Nanobody substitutions against a DUF6908 domain-containing protein

The target was a DUF6908 domain-containing protein from Pseudomonadota.

Target sequence: MRKTIYETNYDRLIKLGVITNERAVPNQCRRSQVAGLMDWVVERLPHLDGVSGNDEGIAVSLAHYFEQNGDLCKDPEMVVLIYPSQRMAEAFTFEMSIPPIYQQVFPEPGKFHPQQRKELNSFLRQWLNNLIAQQHSLSE

Starting nanobody sequence: QLQLVESGGGLVQAGGSMRLSCAASRNVEYWVVGWHRQAPGKQRELVAKIIVSLTSYADSVKGRFTISRDNTKNTVYLQMNSLKVEDTAVYYCAAATVSTRDAYWGQGTQVTVSS

Structure prediction before any mutation:
Amino acid sequence: MRKTIYETNYDRLIKLGVITNERAVPNQCRRSQVAGLMDWVVERLPHLDGVSGNDEGIAVSLAHYFEQNGDLCKDPEMVVLIYPSQRMAEAFTFEMSIPPIYQQVFPEPGKFHPQQRKELNSFLRQWLNNLIAQQHSLSE
Amino acid sequence: QLQLVESGGGLVQAGGSMRLSCAASRNVEYWVVGWHRQAPGKQRELVAKIIVSLTSYADSVKGRFTISRDNTKNTVYLQMNSLKVEDTAVYYCAAATVSTRDAYWGQGTQVTVSS
């Protein structure tokens, strides 16, 4: 049986500890640090829950941070929607700071751009695979 | 380990067009790849960047320059149209994964726009 990219990205989020063993997504901002790499920060965004039009969607920010002129900048940040009952996850937004890039999959609830959806979920897969290979983890 | 080699620079008249190529030694589809330029006596500036198919441009080149990629050739391009004398610079290709600020850089290619 072949899993979709949405199901495999959900599994990657479990492996990284974004989703706990109890299948919850903690509200606390959590940080993973690996020497020589940018910190990876995960934060719940409850105000974006259900933004795709699926009310079960739990919104989470995944970001690397860097410092510029004394300010912390996200580069990149993705908002991801997690659907625990369906064991699926998908990309909602992608953002970089310099120069600004911003993209979102759902311009309105229940409506999406197919090419952007495909591309951002493929990027999410690669990013999560890299984080796993780099031994990033939010477990403990 | 990534190697980047720029090509396509040279002399062009104002109003002309030129395409730069950045050949990568491996696939960089999910890397941030950017074109930077440095004019004599100036600081290096980002001109354009691409990740997957998402692009961003410096204000000074919007509408004139287009960044693109061909993943079958591991090559990123910068199409430069409506060139101006102030576009004269050494153009550098740079690439980094999203998890690090450390970039790999090419050797640069000179673009000279004459009036």

Every structure and binding effect described here was predicted by computation, not measured.

Taken on its own, Ile51Met in the binder's CDR2 was predicted to disfavor binding strongly. Ile51 had rested against the target's Phe94 and Phe123. The variant could not be placed reliably, so its contacts were unknown, but a flexible methionine may have fitted these rings less well than a compact, branched isoleucine.

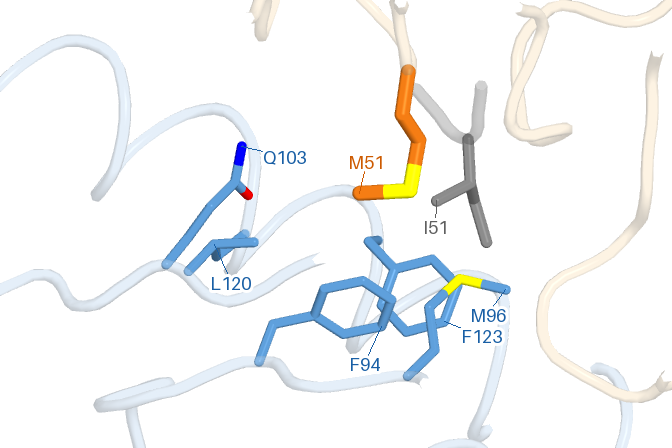
Ile51Met, with the old side chain in gray, the new one in orange, and target residues Phe94, Met96, Gln103, Leu120 and Phe123 in blue. Only one of the repeated predictions is pictured each time, with dashes for its possible hydrogen bonds; only those that persist from model to model count as bonds in the text.

The next step was Ser53Ile in CDR2, and its computed effect was highly unfavorable for binding. The serine had formed a hydrogen bond with Glu119 on a target helix. No dependable pose emerged, but an isoleucine side chain cannot make that bond, which plausibly contributed.

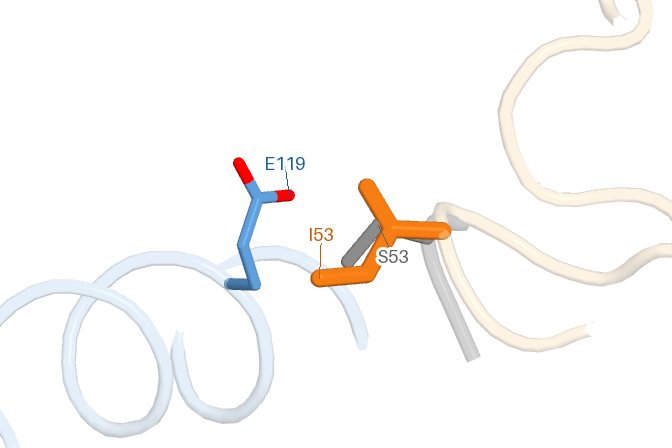
Ser53Ile beside the target's Glu119.

When binding was assessed for Thr55Leu in CDR2, the variant was predicted to bind less strongly than the parent sequence, which was still the starting design. Thr55 had only grazed the target's Ile101, and the variant's position on the target was uncertain, so the contacts did not explain the loss.

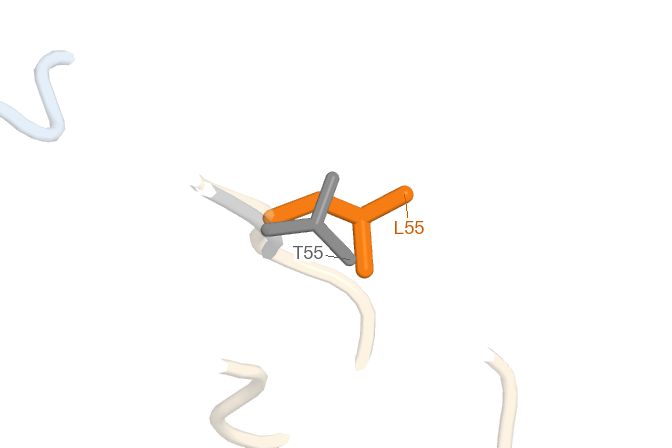
Thr55Leu, with no target residue near enough to be drawn.

Ser56Gly in CDR2 was evaluated next and gave a far tighter predicted binder than the parent sequence. Ser56 had lain against the target's Pro99 and Ile101 and hydrogen-bonded to the backbone of Pro100, whereas glycine only brushed all three. Elsewhere, the binder's framework residue Leu46 gained contact with the target's Ile98, and binder Lys49 lost contact with Ile101. Removing the side chain, or freeing the backbone, may have let the nanobody settle more comfortably against this proline-rich loop, outweighing the lost bond. Gly56 was carried forward.

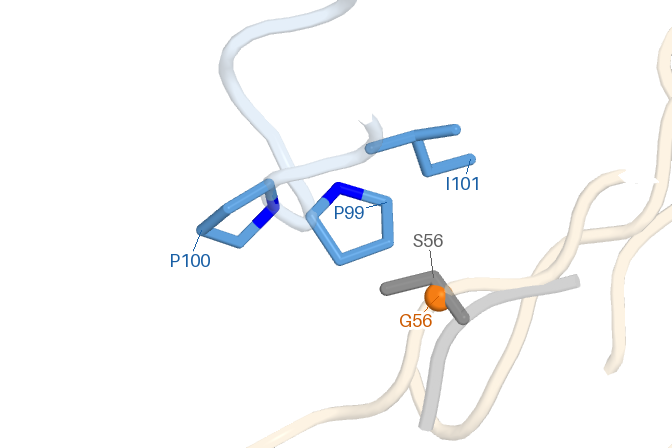
Ser56Gly with the target's Pro99, Pro100 and Ile101.

When Tyr57Asn in CDR2 was modeled, the complex was stabilized, and the substitution joined the parent sequence. Both the large aromatic residue and the small amide made only marginal contact with the target's Pro99, leaving the gain without an evident cause at the interface.

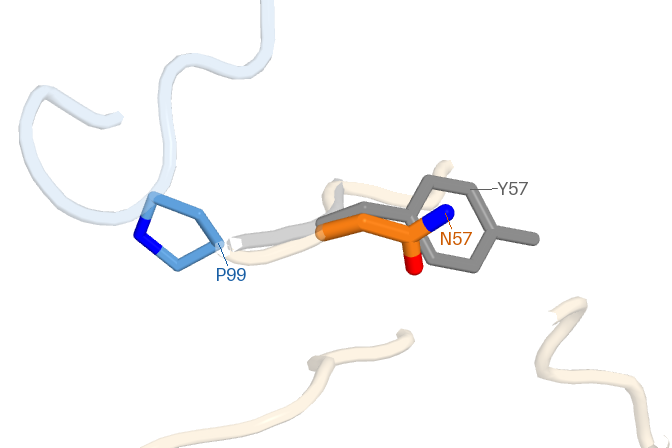
Tyr57Asn near the target's Pro99.

With Gly56Leu in the binder, the complex was expected to be much less stable. Glycine had sat at the very edge of the target's Pro99, Pro100 and Ile101, and the leucine variant found no convincing pose. Together with the result for serine, this suggested that the loop left little room for a side chain here.

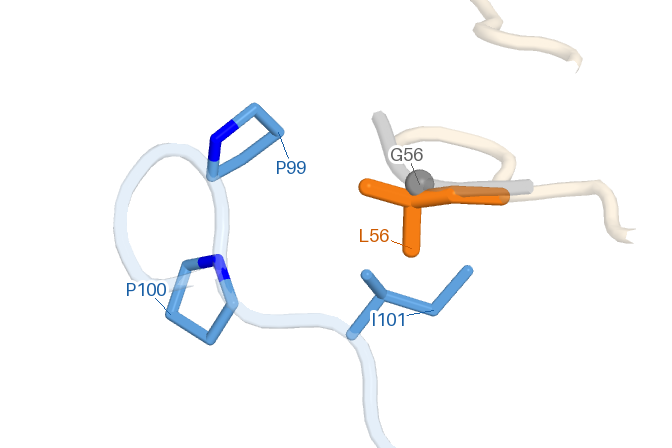
Gly56Leu with the target's Pro99, Pro100 and Ile101.

By itself, Val52Thr in CDR2 appeared in the model to disfavor binding. Valine had packed against the target's Glu119 and Phe123, and threonine kept only Phe123. The two side chains are similar in shape, so trading a methyl group for a hydroxyl probably cost useful nonpolar contact with the helix.

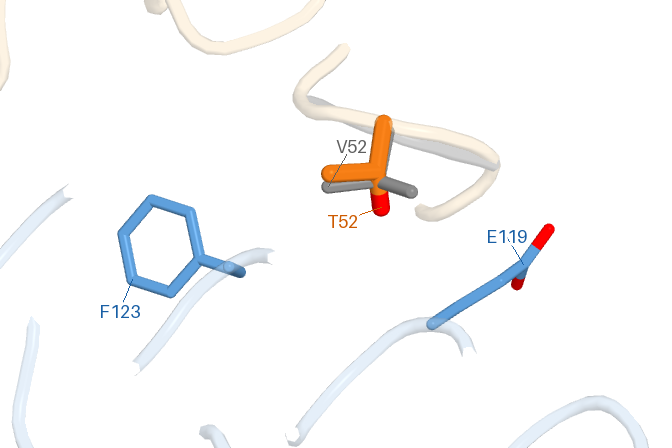
Val52Thr beside the target's Glu119 and Phe123.

For Asn57His, the computed effect on binding was about neutral, and Asn57 stayed. Histidine, like asparagine, merely skimmed the target's Pro99, consistent with a peripheral position that accepted either polar residue.

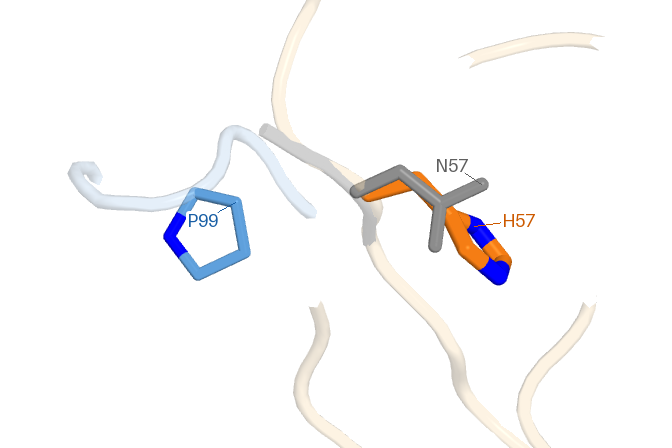
Asn57His near the target's Pro99.

The Ile51Tyr variant was predicted to bind much less strongly than the parent sequence. Isoleucine had nestled against the target's Phe94 and Phe123, and no trustworthy arrangement was obtained with tyrosine. Its ring and hydroxyl were probably too bulky or too polar for that space, despite the aromatic neighbors.

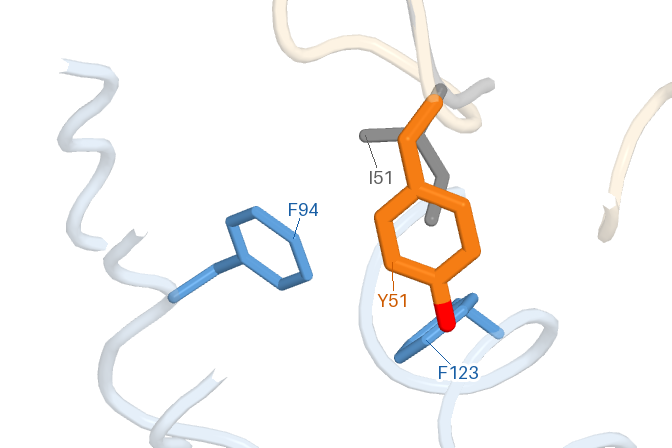
Ile51Tyr laid onto the earlier design's pose, with the target's Phe94 and Phe123.

Evaluation of Tyr30Gln in CDR1 gave a far looser predicted binder than the parent sequence. Tyrosine had stretched along the target helix over Ser122, Phe123 and Gln126, while glutamine retained only Gln126. The binder's Val32 also lost its contact with the target's Met96, suggesting that the ring both covered the helix and helped position CDR1.

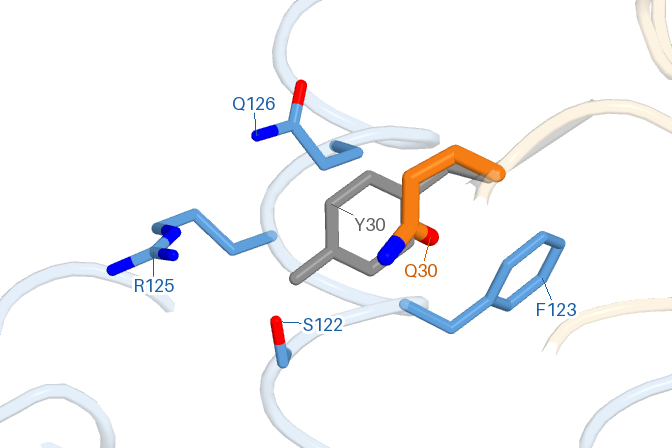
Tyr30Gln with the target's Ser122, Phe123, Arg125 and Gln126.

When Val32Met in CDR1 was modeled, the complex was destabilized. Either residue packed against the target's Met96, so no lost partner accounted for the result. The longer, more flexible methionine may have been harder to accommodate where valine already reached.

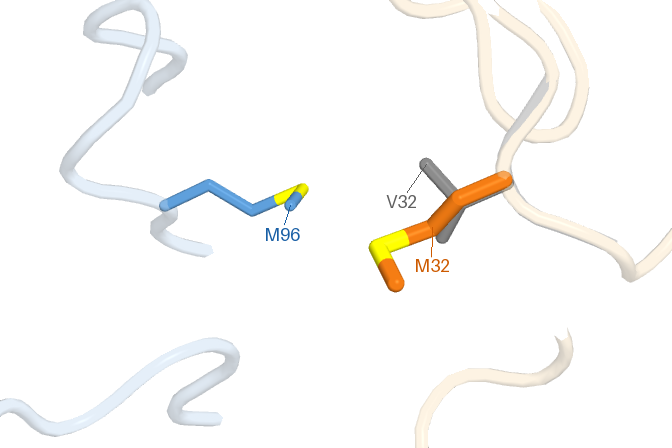
Val32Met beside the target's Met96.

Once the binder acquired Tyr30Asn, the complex was expected to be much less stable. As with glutamine, contact with the target's Gln126 survived, those with Ser122 and Phe123 disappeared, and binder Val32 came away from the target's Met96. Neither amide seemed able to replace the broad face of the ring.

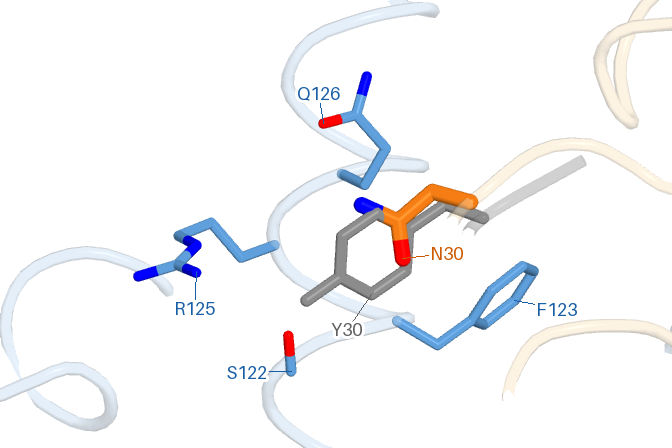
Tyr30Asn with the target's Ser122, Phe123, Arg125 and Gln126.

Taken alone, Lys49Glu in CDR2 was predicted to disfavor binding heavily. Both residues lay against the target's Pro99, so that contact did not explain the difference. Lysine had hydrogen-bonded to the backbone of the target's Ile98 in the starting design, and a negative carboxylate was probably a poor neighbor for the carbonyl oxygens of that loop.

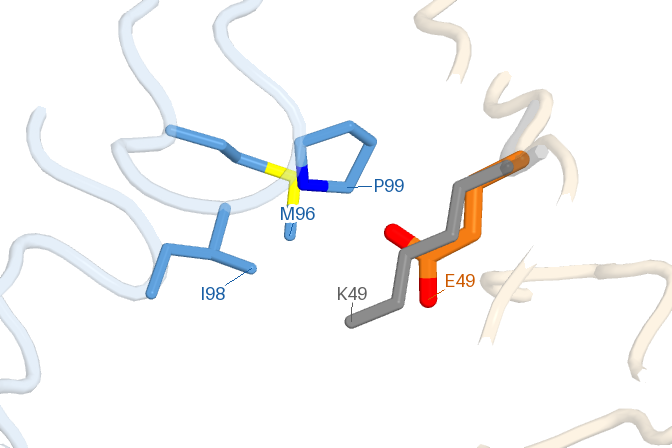
Lys49Glu with the target's Met96, Ile98 and Pro99.

The following step, Ser53Phe, had an unfavorable computed effect on binding. Phenylalanine gave up the hydrogen bond to the target's Glu119 and instead spread across Gln103, Gln116, Glu119 and Leu120. The wider contact apparently did not repay the loss of a well-placed polar interaction.

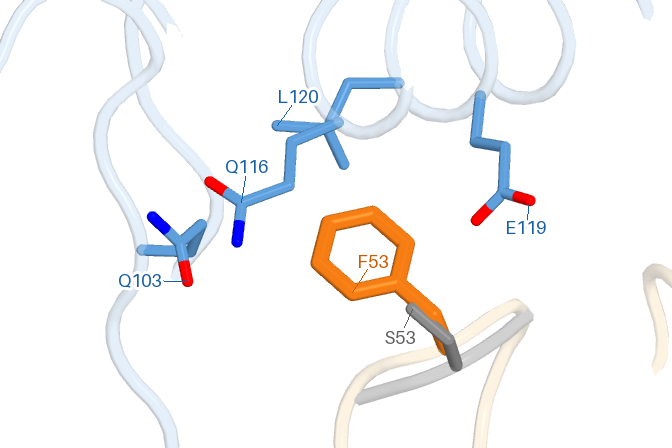
Ser53Phe with the target's Gln103, Gln116, Glu119 and Leu120.

Ile51Met was assessed again, now alongside Gly56 and Asn57, and the variant was predicted to bind far less strongly than the parent sequence. Methionine reached the target's Phe94 and Phe123, as isoleucine had. However, binder Val52 lost contact with Phe123, while binder Lys49 gained packing against the target's Ile98. Methionine may therefore have kept the same partners at the price of shifting its neighbors.

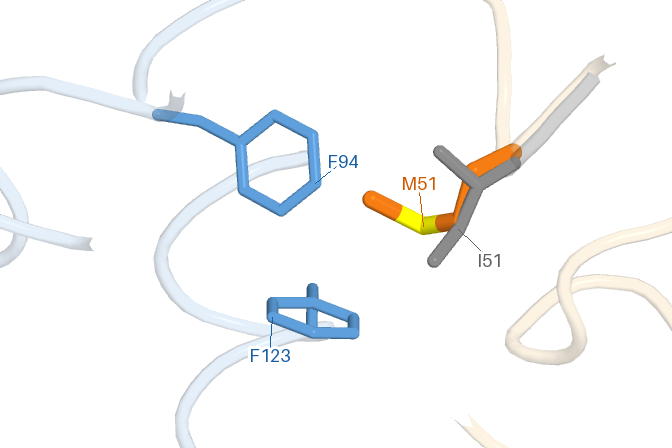
Ile51Met beside the target's Phe94 and Phe123.

Ala96Lys in CDR3 came next and yielded a tighter predicted binder than the parent sequence. Alanine had made no consistent contact, whereas lysine reached just far enough to touch the target's Met38 and Asp75. Attraction to the negative Asp75 was a plausible reason, although no salt bridge was seen. Lys96 was kept.

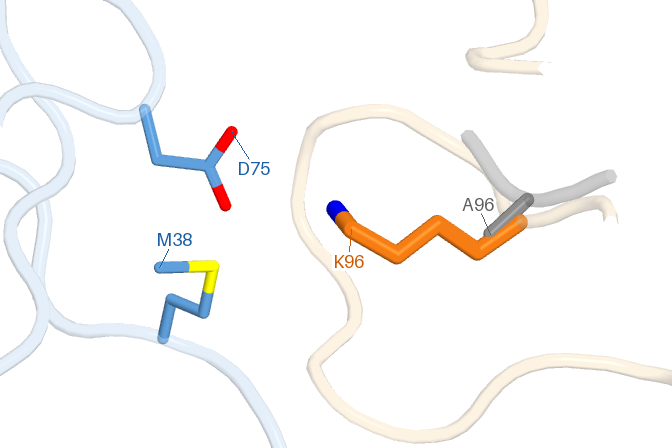
Ala96Lys near the target's Met38 and Asp75.

Modeling Tyr30Asp destabilized the complex. Aspartate held on to the target's Gln126 but lost the tyrosine's contacts with Ser122 and Phe123, again pointing to the value of the ring. The penalty was smaller than for the amides, but the parent sequence had changed, so the results were not directly comparable.

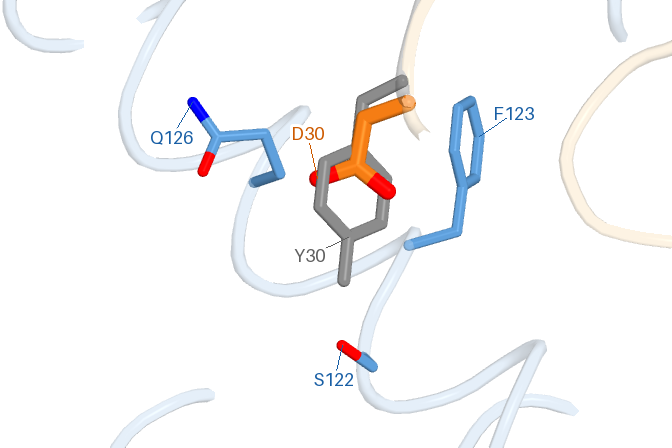
Tyr30Asp with the target's Ser122, Phe123 and Gln126.

With Ser53Asp in the binder, the complex was expected to be less stable. In place of the serine's hydrogen bond, aspartate put a negative charge close to the target's equally negative Glu119. Repulsion probably added to the loss of the hydroxyl, which isoleucine and phenylalanine had also lacked.

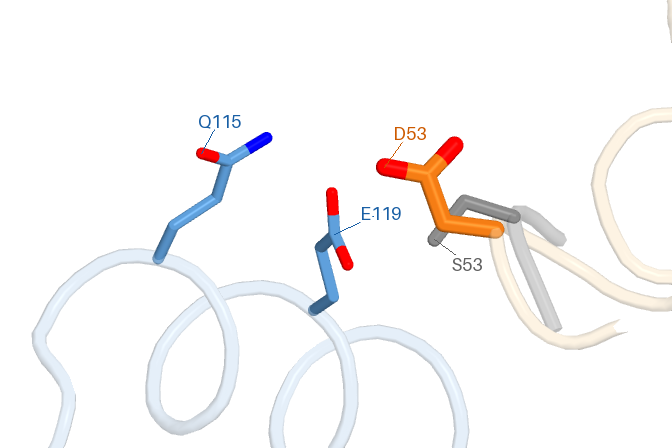
Ser53Asp beside the target's Gln115 and Glu119.

The best design overall carried Ser56Gly, Tyr57Asn and Ala96Lys. It was predicted to bind far better than the starting nanobody, and its interface was modeled with confidence.

Final sequence: QLQLVESGGGLVQAGGSMRLSCAASRNVEYWVVGWHRQAPGKQRELVAKIIVSLTGNADSVKGRFTISRDNTKNTVYLQMNSLKVEDTAVYYCAAKTVSTRDAYWGQGTQVTVSS

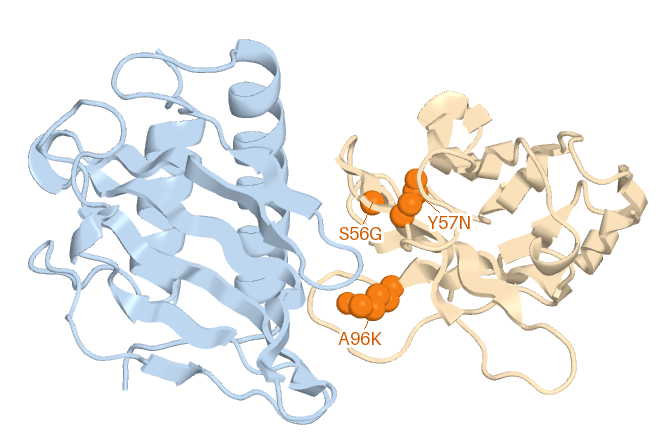
The whole final complex, with the target in pale blue, the binder in pale orange, and the side chains that differ from the start as orange spheres.

The predictions favored a binder that surrounded the target's Phe123 and Phe94 with closely fitting hydrophobic side chains: aromatic Tyr30 along the helix and branched Ile51 and Val52, with compact Val32 on the target's Met96. They preferred small, hydrogen-bonding Ser53 opposite the target's Glu119, Lys49 at the backbone of its Ile98, and Lys96 near its Asp75. Beside the target's proline-rich loop, glycine did best at binder position 56, and asparagine or histidine at 57.

Other binder residues carried the final interface but were never varied. Leu46 lay on the target's Ile98 and Pro99, Leu54 on Phe94, Ile101 and Gln103, Val98 on Pro76, Phe123 and Trp127, and Arg101 on Met38, while Ser99 hydrogen-bonded to His64 and the Met38 backbone.

In the binder, the predictions argued against smaller polar residues at 30, longer or bulkier side chains at 32 and 51, threonine at 52, hydrophobic replacements at 53, leucine at 55 or 56, and negative charge at 49 or 53. They rewarded suitable shape and charge more consistently than added contact.